Single-residue changes in a minibinder against an archaeal Ssb-like OB fold protein

The surface covered by the binder consisted mainly of β-strands and loops, with a mixture of aromatic, aliphatic and charged side chains. It belonged to the target, an archaeal single-stranded DNA binding protein with an Ssb-like OB fold domain. No experiment stood behind the structures or binding outcomes reported here; all were computed.

Target sequence: MEDITKIKDLTPSSRRVNVVGKVLSVGEPKTIQTKFGDQRSVTEVTIGDDTGKVILSLWGDQASQARAGETLAIGNGYVSLVRGHIRLNVGKYGSLSVSDEEVTEVNEDFDASEKEYENNFHRSGPRRDNFRRGGYGGRSNRDEEEE

Starting binder sequence: EDYYTEMNQKIRRLSRVAFRLIERLRRKGLGREAERYLRRVKFIMEEGEDGGVELQVYLLRRQIREIRRILRAQ

Predicted structure:
Amino acid sequence: MEDITKIKDLTPSSRRVNVVGKVLSVGEPKTIQTKFGDQRSVTEVTIGDDTGKVILSLWGDQASQARAGETLAIGNGYVSLVRGHIRLNVGKYGSLSVSDEEVTEVNEDFDASEKEYENNFHRSGPRRDNFRRGGYGGRSNRDEEEE
Amino acid sequence: EDYYTEMNQKIRRLSRVAFRLIERLRRKGLGREAERYLRRVKFIMEEGEDGGVELQVYLLRRQIREIRRILRAQ
């Protein structure tokens, strides 16, 4: 019995979350160039639960499990920001499966991916493990030009 | 242009800067520091995806800033 995080409770700092949601739509795959020069596909899939909906980013063949109407179970997932908007991710050590559990109510009126957050990886270094980790905290962002 | 492609290009550029600075650490006889930052940069490039591409950019910039600070103190 793992704690399920409701979609409305996802934040930019959410890590190691377990989410169950019904697939509402499956977007077109996009080919991207990775930082190592090879190509991967990403597919944005909208999932919903009784509290809201969120965009789930699926990489490569993960997307083959997403069909509208199916219930997906994400284990050990995390949230990232794409242009300031929340995306749920499965991650290297996460799990993705099609669940027999049916999500009977979906709140499509709350879109967790709609809000634009500032990218707040402002801390230049974590202090210690009992301090905040993952870059949240609301400090100013700094960009450094590189040569 | 695709957002992930743009960010991955930035990550590649930042990693090249970081590797160049690490080599400067070696030339100044700071081999232990160079090896430490090399491991950190490689980790960010290979395993840092849990926070997404924006976290990777942030972490790489932090390594670069730290190395530059060390080099200026020489």

The starting binder, a 74-residue helical minibinder, had no reliably modelled position on the target. Each candidate carried one change to the binder and was compared with the parent, meaning the best design at that point.

1. Introduced into the starting binder, E49T was a predicted setback for binding. It replaced an acidic loop residue with a shorter, neutral, β-branched one. Neither design docked reliably, so no contact could explain the decline, and Glu49 was retained.

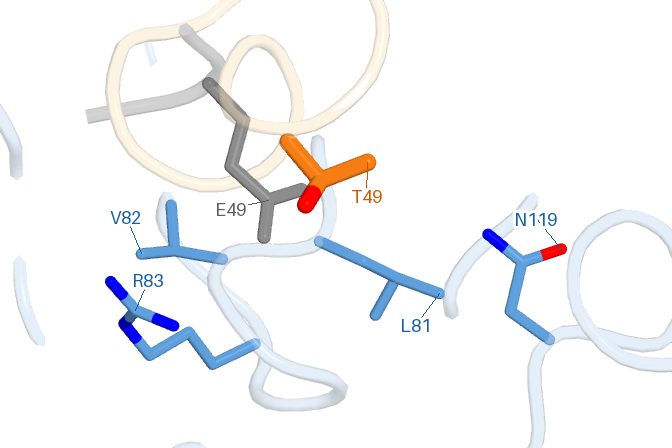
E49T with the old binder laid onto the new pose, showing the old side chain in gray, the new in orange, and target residues Leu81, Val82, Arg83 and Asn119 in blue. In every panel, a dashed line is a polar contact in that particular model; the text counts only contacts that most of the models share.

2. For D50N, predicted binding to the target moved in neither direction. The change removed a negative charge from the same binder loop while preserving the side chain's size. The placement remained uncertain, and the parent was kept.

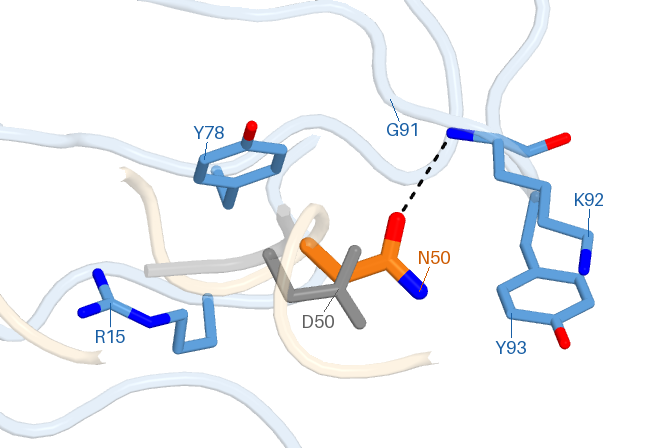
D50N, with target residues Arg15, Tyr78, Gly91, Lys92 and Tyr93.

3. Taken alone, D50P gave a variant expected to bind less tightly than the parent. Again there was no dependable interface to inspect. Proline restricts the backbone and lacks an amide hydrogen, which may have strained the loop in a way asparagine had not. Asp50 stayed.

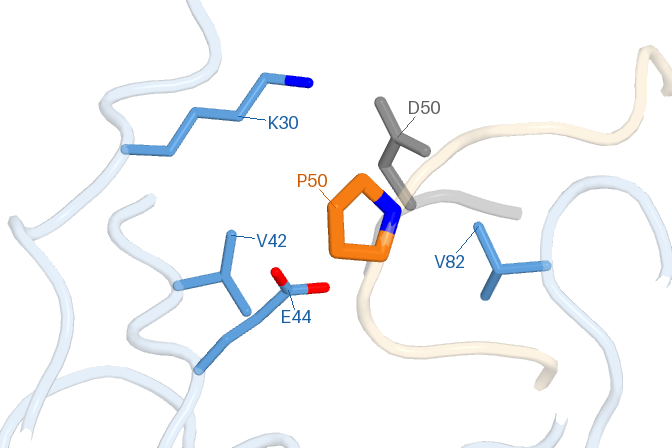
D50P with the old binder laid onto the new pose, and target residues Lys30, Val42, Glu44 and Val82.

4. Our calculations indicated that D50E was about neutral toward complex formation. It lengthened the side chain and kept the charge, without settling the binder's position, and was not adopted. In this background, position 50 appeared more sensitive to backbone freedom than to charge or length.

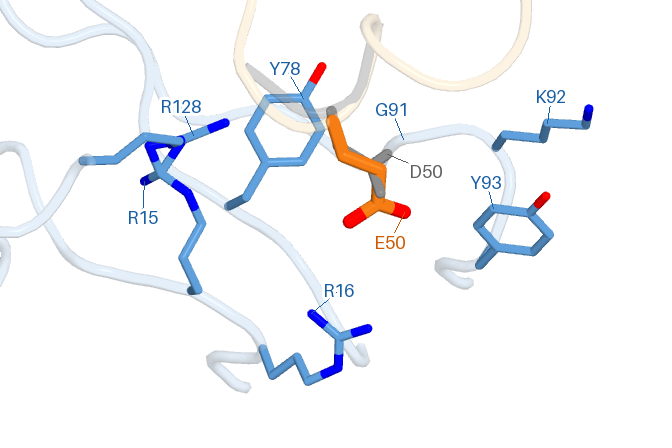
D50E, with target residues including Arg15, Arg16, Tyr78 and Lys92.

5. With Y4N, predicted binding went down. A large aromatic side chain in the binder's first helix became a small polar amide, which offers less surface for burial and favors helices less. With both placements unresolved, the cost could not be traced to a contact. Tyr4 was retained.

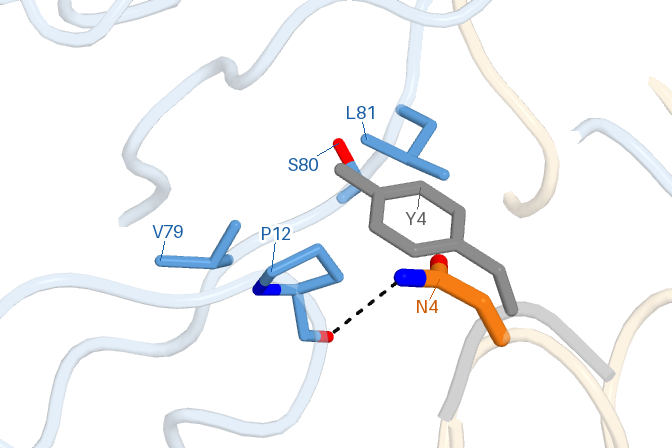
Y4N with the old binder laid onto the new pose, and target residues Pro12, Val79, Ser80 and Leu81.

6. Carrying E1S, the binder was greatly improved in predicted binding. It now took up a defined position on the target, yet Ser1, in the N-terminal loop, made no persistent contact there. The benefit was therefore probably indirect: serine may have capped the start of the first helix, or the loss of a negative charge may have eased docking. This candidate became the parent.

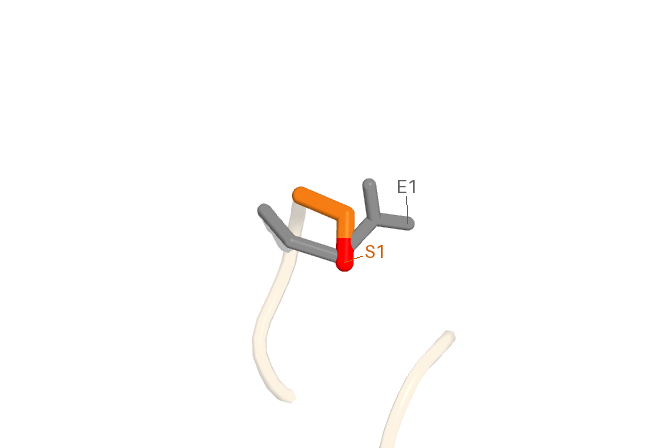
E1S, with no target residue near enough to be drawn.

7. Introduced into the new parent, Y3T was a large setback for predicted binding. Tyr3, in the binder's first helix, had rested against target Val82 and Arg83, and with threonine the complex lost its defined arrangement. A broad ring can cover both a valine and the aliphatic stem of an arginine, whereas threonine was probably too short. Tyr3 was kept.

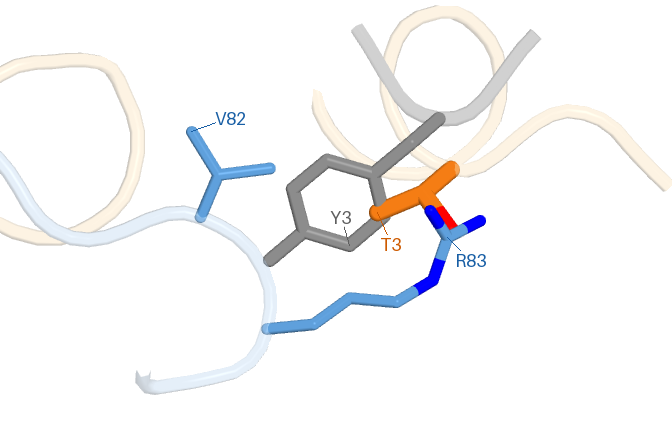
Y3T laid onto the parent's pose, with target residues Val82 and Arg83.

8. For R36M, the direction of predicted binding was steeply downward. Arg36, in the binder's second helix, had made no lasting contact with the target, yet the methionine variant could not be placed with confidence. The contacts did not explain this; an effect on the binder's own fold or overall charge was possible. The change was discarded.

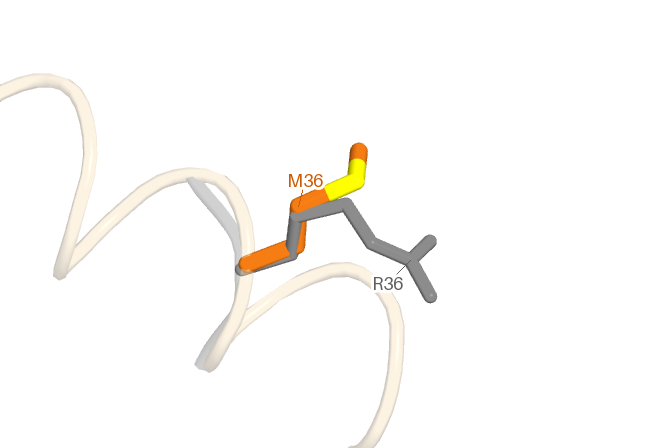
R36M laid onto the parent's pose, with no target residue within drawing range.

9. On its own, I64Y was expected to make binding much tighter than in the parent. Ile64, in the binder's third helix, had lain against target Glu144, while Tyr64 had no consistent target partner. Instead, the binder shifted. New hydrogen bonds joined binder Tyr3 to the backbone of target Leu81, the backbone of binder Glu46 to target Lys92, and binder Glu47 to target Tyr93. Binder Tyr4 left target Val82, and binder Glu54 lost both its packing against target Leu81 and its hydrogen bond to the backbone of target Arg83. The bulkier ring presumably acted by repositioning other residues. E1S/I64Y became the parent.

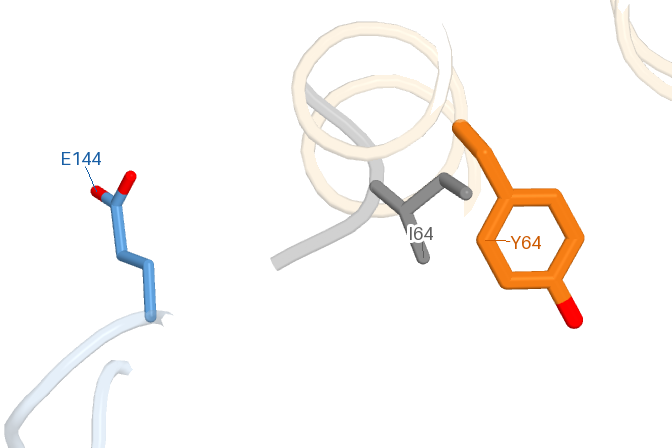
I64Y, with target residue Glu144.

10. Our calculations indicated that Y4N, applied to this parent, strongly disfavored complex formation. Binder Tyr4 had packed against target Ile32, Val42 and Trp59, and the asparagine variant had no reliable docking arrangement. A small amide was probably a poor substitute for a ring on this hydrophobic patch. The direction matched candidate 5, and Tyr4 again stayed.

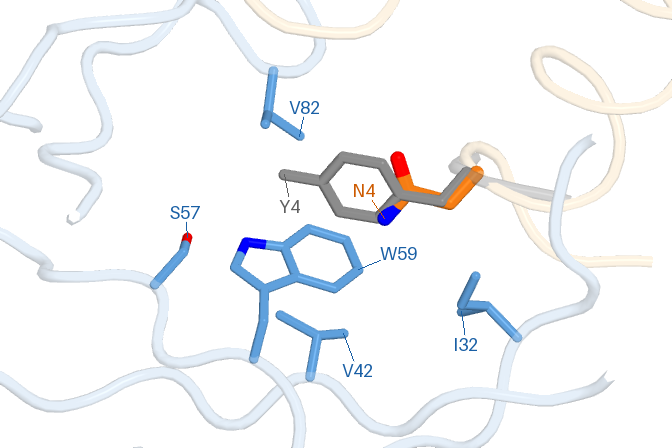
Y4N laid onto the parent's pose, with target residues Ile32, Val42, Ser57, Trp59 and Val82.

11. Predicted binding fell sharply with E49Y. In the binder's loop, Glu49 had fitted against target Tyr78, Gly91 and Lys92 and hydrogen-bonded to the Lys92 backbone. With tyrosine, the placement became uncertain. Since the smaller threonine had also fared worse, albeit in the starting binder, bulk alone seemed an incomplete explanation; glutamate's flexible reach and charge may both have mattered. Glu49 was kept.

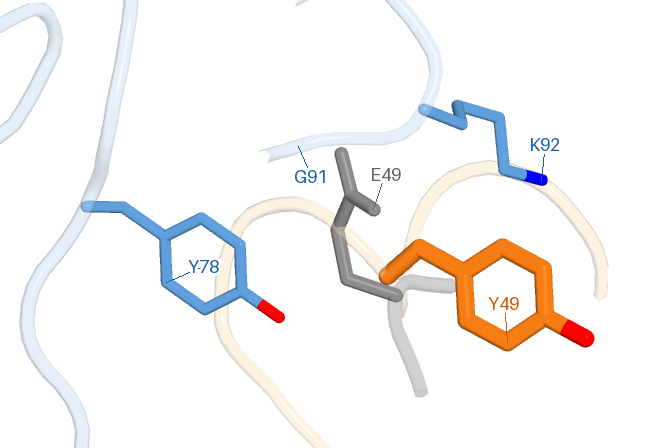
E49Y laid onto the parent's pose, with target residues Tyr78, Gly91 and Lys92.

12. Carrying R12Q, the binder was essentially unchanged in predicted binding. Arg12, in its first helix, had packed against target Lys35, whereas Gln12 hydrogen-bonded to that residue's backbone. One modest interaction apparently replaced another, and removing a positive charge beside the lysine brought no clear gain. The parent stood.

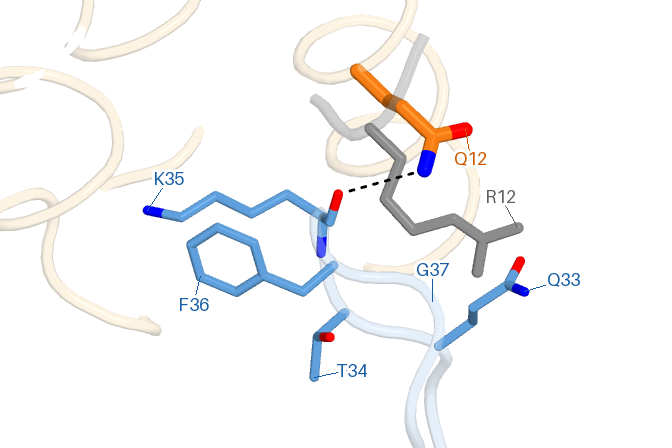
R12Q, with target residues Gln33, Thr34, Lys35, Phe36 and Gly37.

13. Introduced into the binder's third helix, Y58E was a major predicted setback for binding. Tyr58 had packed against target Phe121 and His122, while Glu58 held no stable contact. The binder moved: its Leu55 left target Phe121, its Asp50 left target Arg40, and its Tyr3 lost the hydrogen bond to the target's Leu81 backbone. Binder Tyr4 and Glu54 regained their packing against target Val82 and Leu81, respectively, but this did not compensate. The target's rings evidently suited an aromatic partner better than a carboxylate, and Tyr58 was retained.

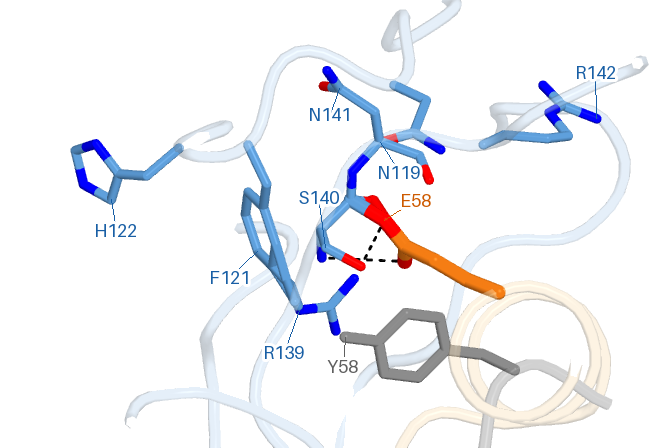
Y58E, with target residues including Asn119, Phe121, His122 and Ser140.

14. For I44H, the computed effect on binding was strongly downward. Ile44, in the binder's second helix, had only grazed target Lys35, yet histidine left the binder without a dependable placement. So marginal a contact hardly accounted for the result. The polar ring may instead have disturbed the binder's packing near Met45 and Gly48, whose backbones hydrogen-bonded to target Lys35. Ile44 stayed.

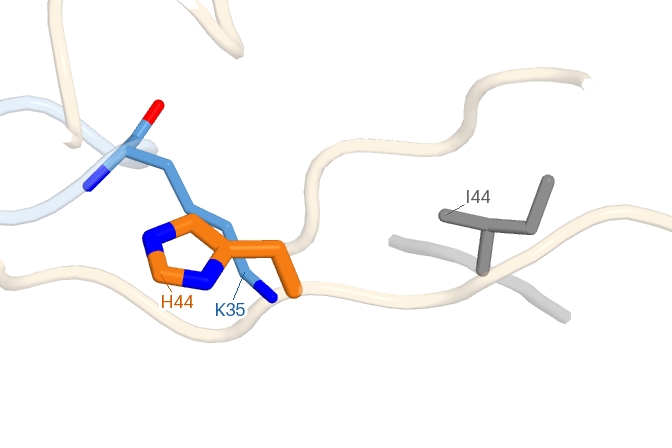
I44H laid onto the parent's pose, with target residue Lys35.

15. Taken alone, Y3F gave a variant predicted to bind about as tightly as the parent. Binder Phe3 kept the packing against target Val82 and Arg83 but, lacking the hydroxyl, lost the hydrogen bond to the target's Leu81 backbone. The binder shifted, bringing its Tyr4 against target Val82, which may have offset that loss. Together with Y3T, this suggested that the ring mattered more than the hydroxyl. The change was not adopted.

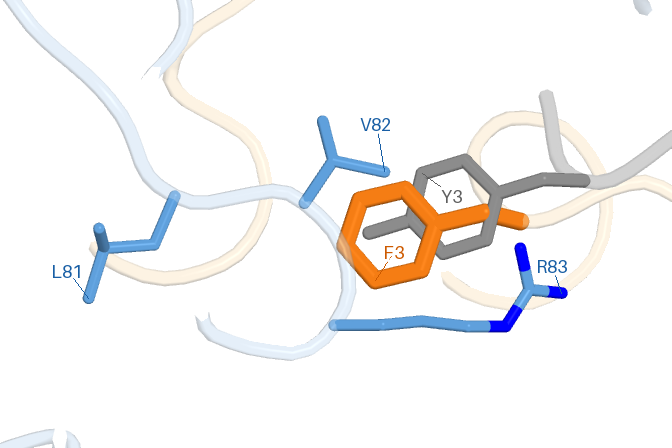
Y3F, with target residues Leu81, Val82 and Arg83.

16. Our calculations indicated that R62P heavily disfavored complex formation. Binder Arg62 had made only glancing contact with target Arg127, and the proline variant could not be docked with confidence. Proline breaks helical hydrogen bonding, so the likelier cause was distortion of the third helix, which presented Leu55, Tyr58 and Arg65 to the target. Arg62 was kept.

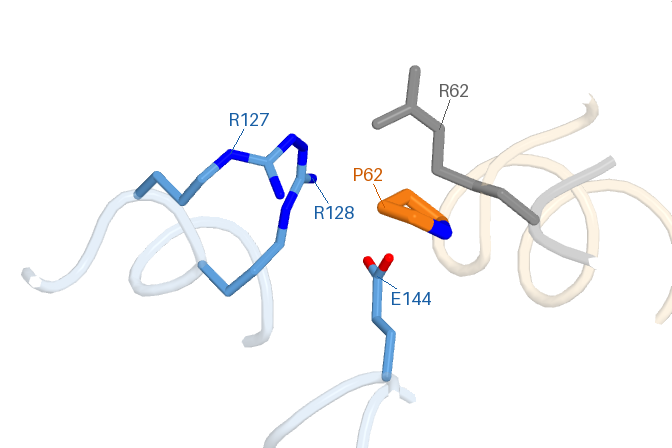
R62P laid onto the parent's pose, with target residues Arg127, Arg128 and Glu144.

The best design overall was candidate 9, E1S/I64Y. Its interface was modelled with confidence, and its predicted binding was far better than that of the starting binder.

Final binder sequence: SDYYTEMNQKIRRLSRVAFRLIERLRRKGLGREAERYLRRVKFIMEEGEDGGVELQVYLLRRQYREIRRILRAQ

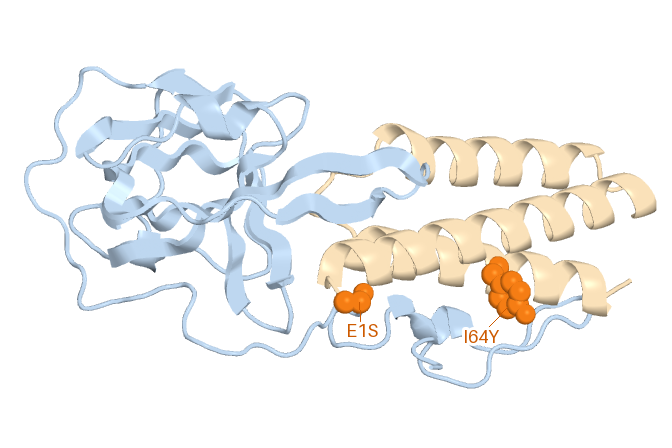
The whole final complex, with the target in pale blue, the binder in pale orange, and the side chains changed by E1S/I64Y as orange spheres.

For this target, the predictions favored aromatic side chains at three binder positions: 3, against target Val82 and Arg83, where tyrosine or phenylalanine served; 4, on target Ile32, Val42 and Trp59; and 58, against target Phe121 and His122. They also favored glutamate at binder position 49, beside target Tyr78, Gly91 and Lys92. Position 12 accepted arginine or glutamine.

Polar contacts completed the modelled interface. Target Gln33 hydrogen-bonded to binder Thr5, Asn8 and Gln9, and target Lys35 to binder Gln56 and the backbones of Met45 and Gly48. Binder Asp50 and Arg65 formed salt bridges with target Arg40 and Glu144, respectively, although neither was varied in this arrangement.

Residues with little or no target contact also mattered, as the predictions favored Ser1, Arg36, Ile44 and Tyr64 in the binder. They argued against small polar or acidic replacements for the interface rings, threonine or tyrosine at position 49, and proline at loop position 50 or within the third helix.